The starting design was an antibody Fv modelled against a LytTR family transcriptional regulator from Emticicia, with its light chain over a mostly helical patch and its heavy chain around a neighbouring loop.

Target (possibly a single domain of the protein): METKIRKPHRTHTKLLFKASENIVRLEANINYTTFILNGGKQKVMSYTLKMYDTILPHSFIRVNRSCIVNVNFIANLNFDHKTVVLKDGTEILISRRRLEAVRQNTLAVA

Starting Fv: VH: QVQLQQSGTELMRPGASVKISCKAFGYTFTKYIINWMKQRPGQGLDWIGYIDPLFGRTTNNRKFKGKATLTVDRSSSTAYMELSSLTSEDSAVYYCARALPGPSAFDYWGQGTLVTVSA VL: DIVLTQSPTYLAVSLGQRATISCRASESVEKMDIEFLHWYQQKPGQPPKLLIYRGDELESGIPARFSGSGSRTDFTLTINPVETDDVATYYCQQTLGKVQTFGSGTKLEIK

Predicted structure:
Amino acid sequence: METKIRKPHRTHTKLLFKASENIVRLEANINYTTFILNGGKQKVMSYTLKMYDTILPHSFIRVNRSCIVNVNFIANLNFDHKTVVLKDGTEILISRRRLEAVRQNTLAVA
Amino acid sequence: QVQLQQSGTELMRPGASVKISCKAFGYTFTKYIINWMKQRPGQGLDWIGYIDPLFGRTTNNRKFKGKATLTVDRSSSTAYMELSSLTSEDSAVYYCARALPGPSAFDYWGQGTLVTVSA
Amino acid sequence: DIVLTQSPTYLAVSLGQRATISCRASESVEKMDIEFLHWYQQKPGQPPKLLIYRGDELESGIPARFSGSGSRTDFTLTINPVETDDVATYYCQQTLGKVQTFGSGTKLEIK
């Protein structure tokens, strides 16, 4: 009989809405989503990446079917090569159909 | 300390336009969305829309499309709402409020701006 | 649009007793086990003040005698015990829909 059982979703919502500045990117993993945190820690959540598309803070953008990035961690955008380079050196391809949306949602980053 | 400070009372005539300001203090302006609400005397709250100050994008309640125009000035950390073609139906208190990240509650509200439109 | 129906419209409660305010949504305001339903207090001449967010989370600085419960379409704000400072109008709000909406309000009085 634990007297102080924390709801599982409270850790999830704290990460999403109170500590989101520590999230570098989200990656799809079949039916799960992996959160890549600043400093390299990872958290796996039992929701698909699509579920996050509409509830993430406005600094998060979908770049391809398997990845959402935090614009605050973008180091370089190259639309000719369709790539996003993150501050940790990770390189991510922008899907062709998302190029214009990514361009519009990253104008302030440039 | 987080604060939203709105411009003062506006006494307007029908057909005019008015621009209400909402200046943000005590936080990084571009990290939060600014929402606008209308409240007529003794009545509930109508959500007008929001503006994302990072990208300048807006989403408006269709009820206020063509009536309210939302803008920001990032250099002064100020959001604006312009109401056009004023009628007596636009007489209300207008609030700005910031939203927590995501589709979240409004944790800080401006003090309100009374707009009175009289013939 | 998601319609929020509050009941009762007017509520009179004795000091020290429990007040219960209901908010019913016309469709679910839940996504990913998160309830996008929030509660505000508004006193005359003042802006609304956030009390409870995401169904049951107490906002910083709000007394623990305020609590929220419910899920999906049915939500409750509870004030226990009611104090004189609680005389106000209370609104629920949903932020999941494309058009964000507020309930019509519940005016709390001390009898």

Numbering runs sequentially along each chain, without an antibody scheme. All structures and changes in binding described here were computed, and none was checked by experiment.

In CDR-L1, light-chain M32 sat among target Y47, M51, Y52 and I55, while light-chain I34 and F36 lay against target F17. In CDR-H3, heavy-chain P101 and P103 rested on target P57 and I55, respectively. In CDR-H2, heavy-chain D52, L54 and F55 gathered around target H58, and heavy-chain R57 hydrogen-bonded to target N105. Each new design was made from the best one so far, the current lead, and compared with it.

The first design combined heavy-chain Y32W with light-chain I34L/D56Y and was predicted to bind worse than the start. Light-chain I34 had leaned on target F17, whereas heavy-chain Y32 and light-chain D56 had only grazed target H58 and K7. The variant could not be placed reliably, so its contacts offered no explanation, and the starting design was kept.

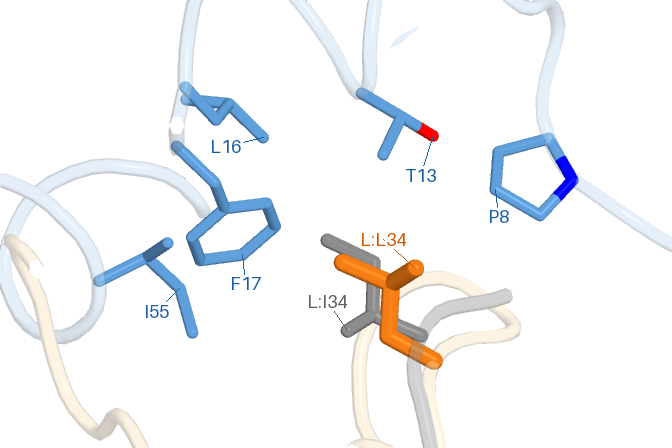
Light-chain I34L is shown with the old side chain in gray, the new one in orange, and target P8, T13, L16, F17 and I55 in blue. Each close-up shows one of several predicted models, with close polar atoms joined by dashes; a bond that most other predictions lack is treated as absent in the text.

Light-chain M32I alone was predicted to strengthen binding and became the current lead. Isoleucine kept methionine's backbone hydrogen bond to target Y47 and its packing against Y47, M51, Y52 and I55. A branched, less flexible side chain may fill this hydrophobic pocket at a lower entropic cost. Contacts also shifted elsewhere: heavy-chain Y50 gained a hydrogen bond to target H58 as heavy-chain K31 lost one, and light-chain R54 was no longer close to the like-charged target K18.

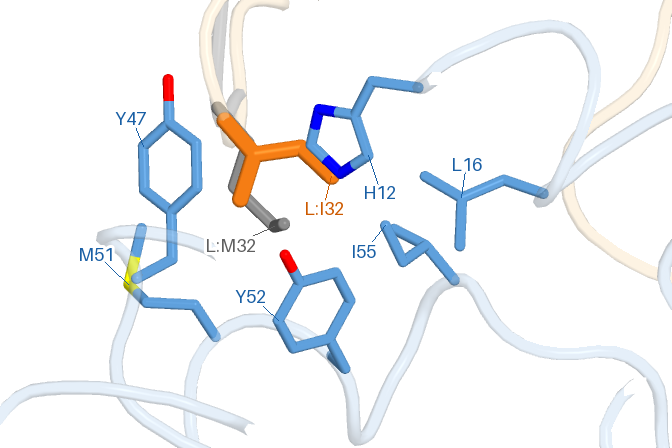
Light-chain M32I is shown among target H12, L16, Y47, M51, Y52 and I55.

With heavy-chain Y50D/P103V and light-chain F36K, predicted affinity was far lower. Heavy-chain Y50 had given target H58 both a ring and a hydrogen bond, heavy-chain P103 had covered target I55, and light-chain F36 had touched target F17 and I55. No dependable pose emerged. Replacing interface aromatics with charges was plausibly costly, but the three mutations could not be judged separately.

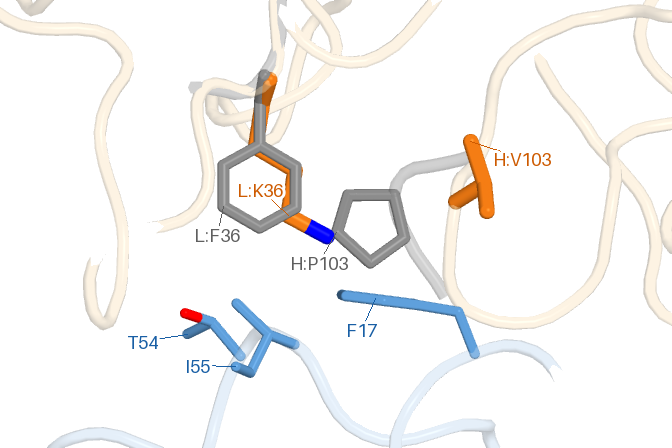
Heavy-chain P103V and light-chain F36K are laid onto the earlier design's pose, beside target F17, T54 and I55.

Heavy-chain P103R by itself also underperformed badly in silico. The compact proline had rested on target I55, and the arginine variant had no trustworthy pose to inspect. A long, charged side chain probably suited that nonpolar surface poorly, and losing proline may also have loosened CDR-H3.

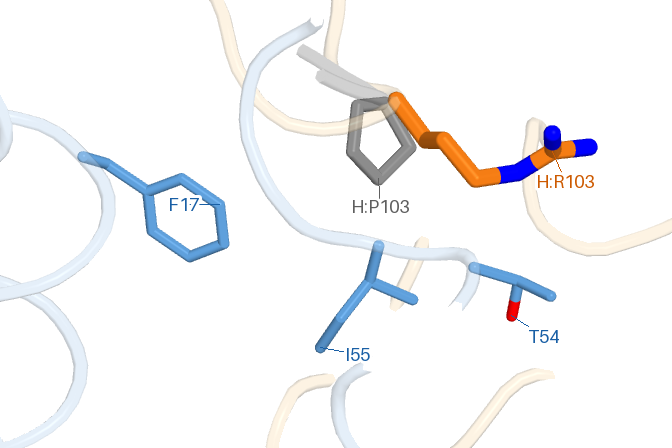
Heavy-chain P103R is shown near target F17, T54 and I55.

Pairing heavy-chain G102V with light-chain I32V gave higher predicted affinity, and both were carried forward. The glycine had only brushed target I55, L56 and P57, whereas valine packed against F17 and P57, and heavy-chain S104 now reached target F17 too. Light-chain V32 lost touch with target I55, picked up H12, and moved its backbone hydrogen bond from Y47 to H12. Better burial of target F17 was a reasonable explanation, although neither mutation was tested alone.

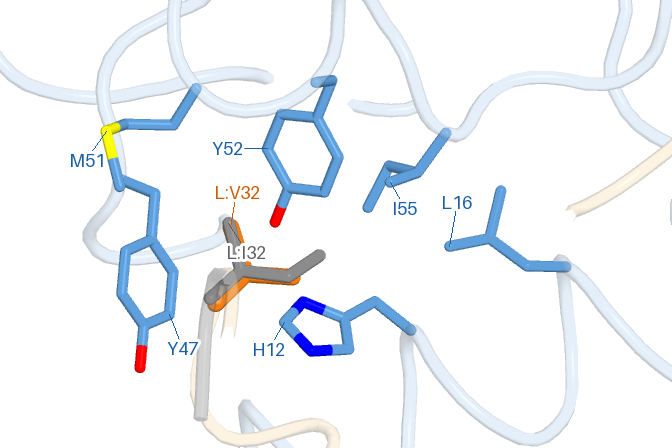
Light-chain I32V is shown with target H12, L16, Y47, M51, Y52 and I55.

Heavy-chain I33E left predicted binding about the same and was not adopted. This CDR-H1 position traded packing against target H58 for a hydrogen bond to it, while heavy-chain P101 lost its contact with that histidine. The new bond may have roughly repaid the lost packing and the cost of desolvating a carboxylate.

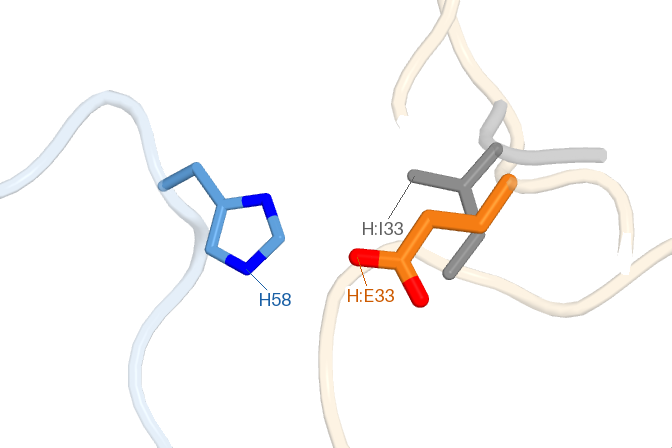
Heavy-chain I33E is shown next to target H58.

The design carrying heavy-chain Y50L and light-chain V32I was predicted to bind worse. The light-chain isoleucine regained target I55, but the heavy-chain leucine hardly reached target H58 and had no hydroxyl to bond with it. Heavy-chain F55 and P101 came away from that histidine as well. Since isoleucine had already served well at light-chain position 32, the thinner contact around target H58 was the likelier cause.

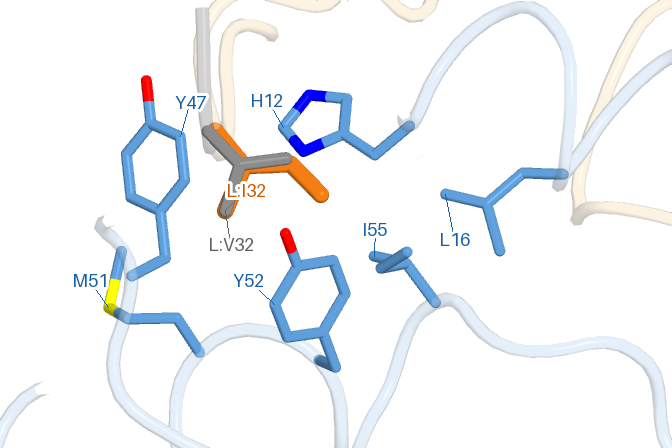
Light-chain V32I is shown amid target H12, L16, Y47, M51, Y52 and I55.

Heavy-chain F55Y/L100F was predicted to weaken binding. In CDR-H2, the tyrosine still lay against target H58 and S59 but exchanged V71 for A108. In CDR-H3, the leucine had packed against target F17, whereas phenylalanine merely skimmed L16 and S20, and heavy-chain S104 also lost its contact with target F17. The larger ring may have fitted poorly there, though the added hydroxyl at heavy-chain position 55 could have contributed.

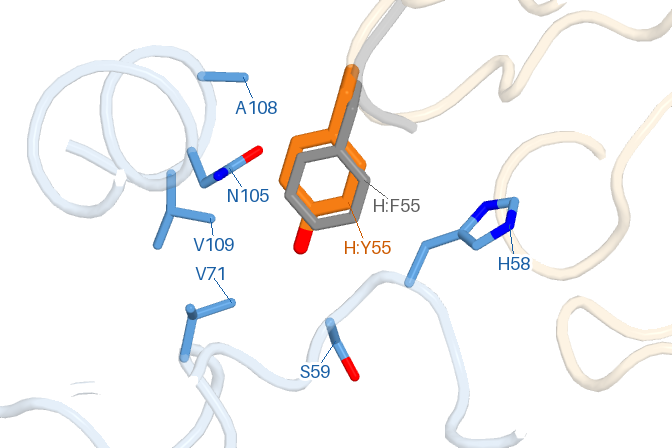
Heavy-chain F55Y is shown with target H58, S59, V71, N105, A108 and V109.

Heavy-chain L54Q with light-chain V32I/L37V outperformed the current lead in silico and replaced it. Heavy-chain L54 had made only glancing contact with target A108, while glutamine hydrogen-bonded to target N72, a natural pairing of two amides. Light-chain I32 recovered target I55 and kept the backbone bond to H12. Light-chain position 37 made no lasting target contact as either residue. Elsewhere, heavy-chain R57 added packing against target H58, and heavy-chain V102 against target L16. The new hydrogen bond and the fuller pocket may both have helped, but their shares were unresolved.

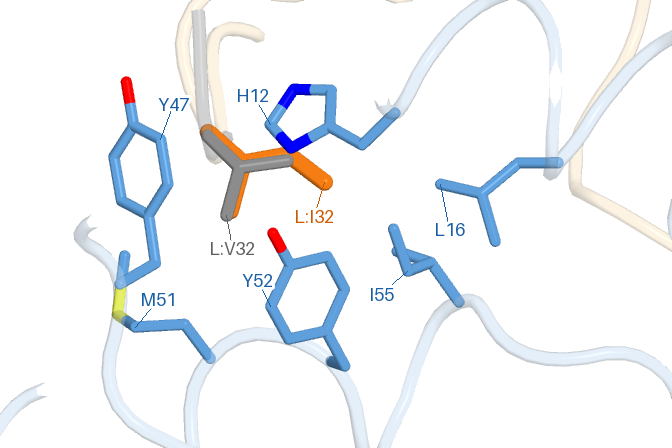
Light-chain V32I is shown against target H12, L16, Y47, M51, Y52 and I55.

Light-chain I32L/D33G lowered predicted affinity. Leucine kept all of isoleucine's contacts, and position 33 stayed at the fringe, near target Y47 as aspartate and near P8 and Y47 as glycine. In CDR-H3, heavy-chain P101 shifted from target P57 to H58, and heavy-chain V102 lost target L16. Contacts at the mutated sites explained little, although glycine might have made CDR-L1 more mobile.

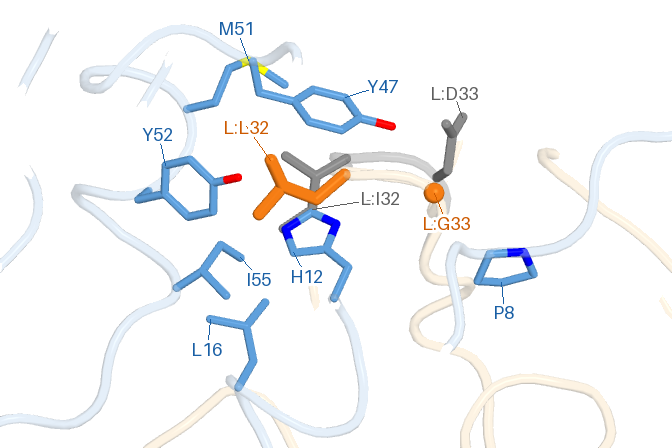
Light-chain I32L/D33G is shown with target P8, H12, L16, Y47, M51, Y52 and I55.

Light-chain I32L on its own performed about level with the current lead in silico, so isoleucine stayed. Leucine filled the same pocket and preserved the backbone bond to target H12, although heavy-chain Y50 lost its hydrogen bond to target H58. The pocket apparently accepted either isomer, which pointed to light-chain D33G as the liability in the preceding design.

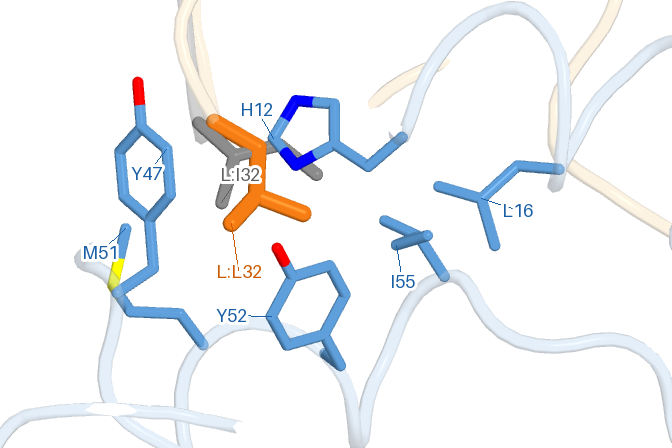
Light-chain I32L is shown among target H12, L16, Y47, M51, Y52 and I55.

Heavy-chain Q54L/V102S was predicted to bind far worse. Returning to leucine removed the hydrogen bond to target N72. Serine still touched target F17 and now met P57, but it gave up L16 and put a hydroxyl against a hydrophobic surface. Light-chain I32 also lost its backbone bond to target H12. Each mutation seemed to mismatch the polarity of its surroundings, and either could have driven the drop.

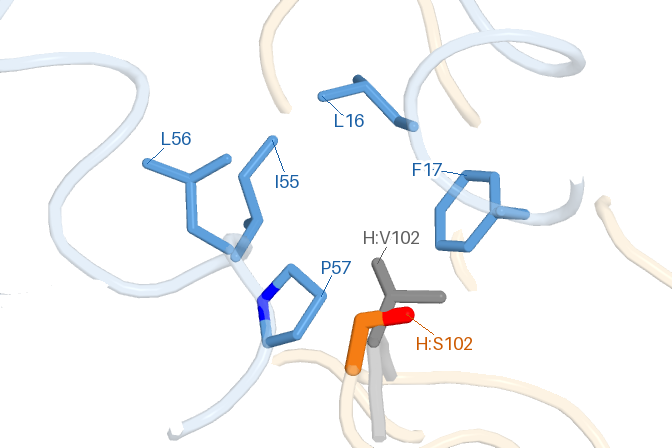
Heavy-chain V102S is shown beside target L16, F17, I55, L56 and P57.

When heavy-chain Q54L was combined with light-chain I32L/I34L, predicted affinity fell sharply. The bond to target N72 disappeared again, and light-chain position 34 left target T13 and F17 for H9. Light-chain L32 held the usual pocket contacts and had been neutral alone, so suspicion fell on the other two mutations.

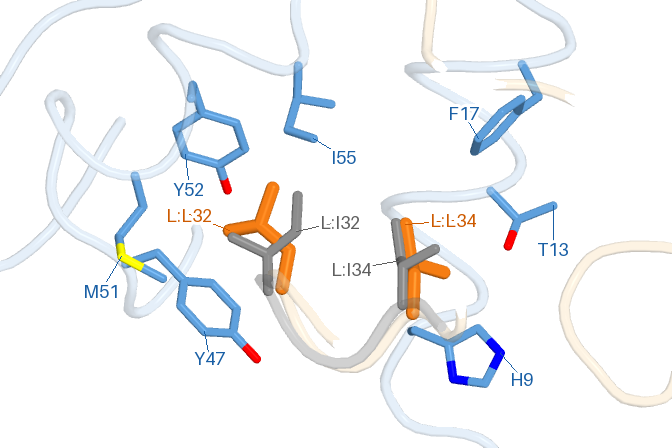
Light-chain I32L/I34L is shown with target H9, T13, F17, Y47, M51, Y52 and I55.

Heavy-chain V102P plus light-chain I34L/D56S underperformed by a wide margin in silico. Proline contacted target F17 and P57 but not L16, and heavy-chain S104 slipped off target F17. Light-chain L34 retained target F17 while losing T13, and light-chain S56 gave up a faint contact with target K7. Poorer coverage of this helix was a plausible cause, perhaps compounded by proline reshaping CDR-H3.

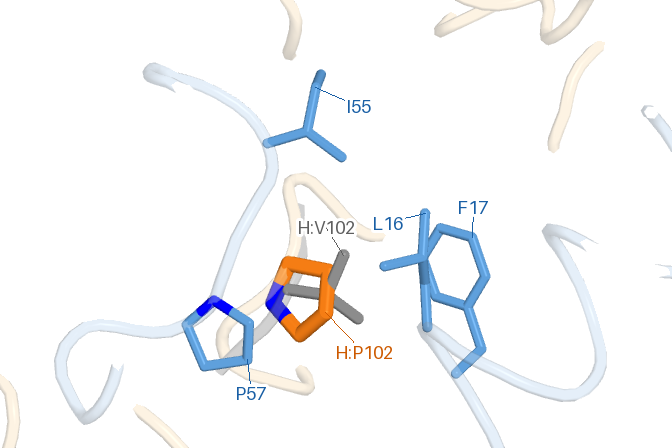
Heavy-chain V102P is shown near target L16, F17, I55 and P57.

The single mutation heavy-chain R57G was predicted to weaken binding greatly. Arginine had hydrogen-bonded to the backbone of target H58 and to target N105 while lying against both residues. Glycine made no persistent contact, suggesting that arginine's reach and hydrogen-bond donors were important in anchoring CDR-H2.

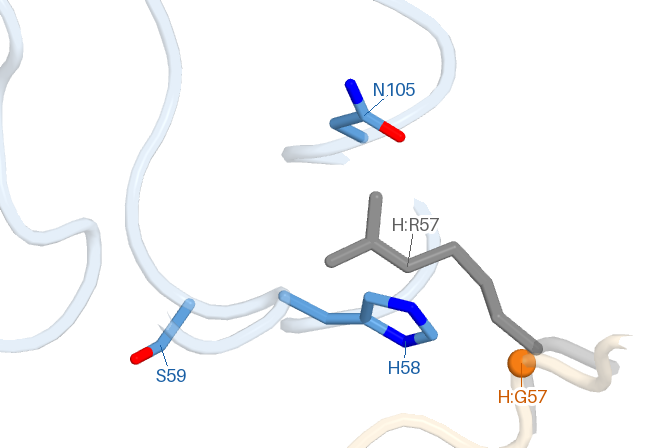
Heavy-chain R57G is shown with target H58, S59 and N105.

Heavy-chain R57S was also predicted to bind worse, though less severely than the glycine variant. Serine managed a hydrogen bond to target H58 but lost arginine's packing and its link to N105. A short polar side chain apparently did only part of the job.

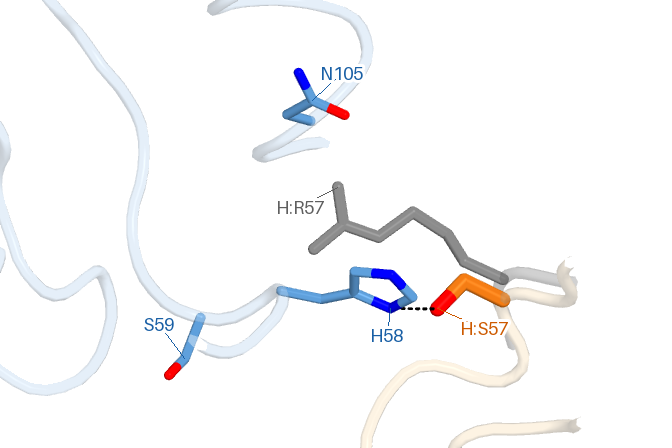
Heavy-chain R57S is shown beside target H58, S59 and N105.

The best design overall was the ninth, which differed from the start by heavy-chain L54Q/G102V and light-chain M32I/L37V. It was predicted to bind far better than the starting Fv, with moderate confidence in the modelled interface.

Final Fv: VH: QVQLQQSGTELMRPGASVKISCKAFGYTFTKYIINWMKQRPGQGLDWIGYIDPQFGRTTNNRKFKGKATLTVDRSSSTAYMELSSLTSEDSAVYYCARALPVPSAFDYWGQGTLVTVSA VL: DIVLTQSPTYLAVSLGQRATISCRASESVEKIDIEFVHWYQQKPGQPPKLLIYRGDELESGIPARFSGSGSRTDFTLTINPVETDDVATYYCQQTLGKVQTFGSGTKLEIK

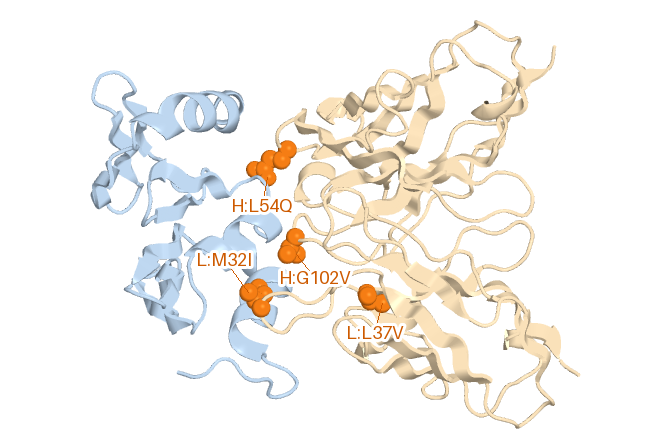
The whole final complex is shown with the target in pale blue, the binder in pale orange, and side chains that differ from the start as orange spheres.

Taken together, the predictions favored compact hydrophobic side chains over the target's helices. Light-chain position 32 did well with a branched aliphatic residue among target H12, Y47, M51 and Y52, and both isoleucine and leucine also reached I55. Heavy-chain L100 and V102 and light-chain I34 covered target F17 and its neighbours, while heavy-chain P103 and light-chain F36 covered target I55. Around the target's H58 loop, the predictions favored aromatic packing combined with hydrogen bonds: heavy-chain Y50, D52 and F55 at the histidine, the long heavy-chain R57 bridging to target N105, and the amide of heavy-chain Q54 reaching target N72.

The clearest things to avoid, each predicted from single mutations, were shortening heavy-chain R57 and putting arginine at heavy-chain position 103. Glycine at light-chain position 33 also looked unfavorable. With less certainty, because they appeared only in combinations, the predictions argued against light-chain I34L, serine or proline at heavy-chain position 102, extra bulk at heavy-chain position 100, and giving up heavy-chain Y50 or Q54.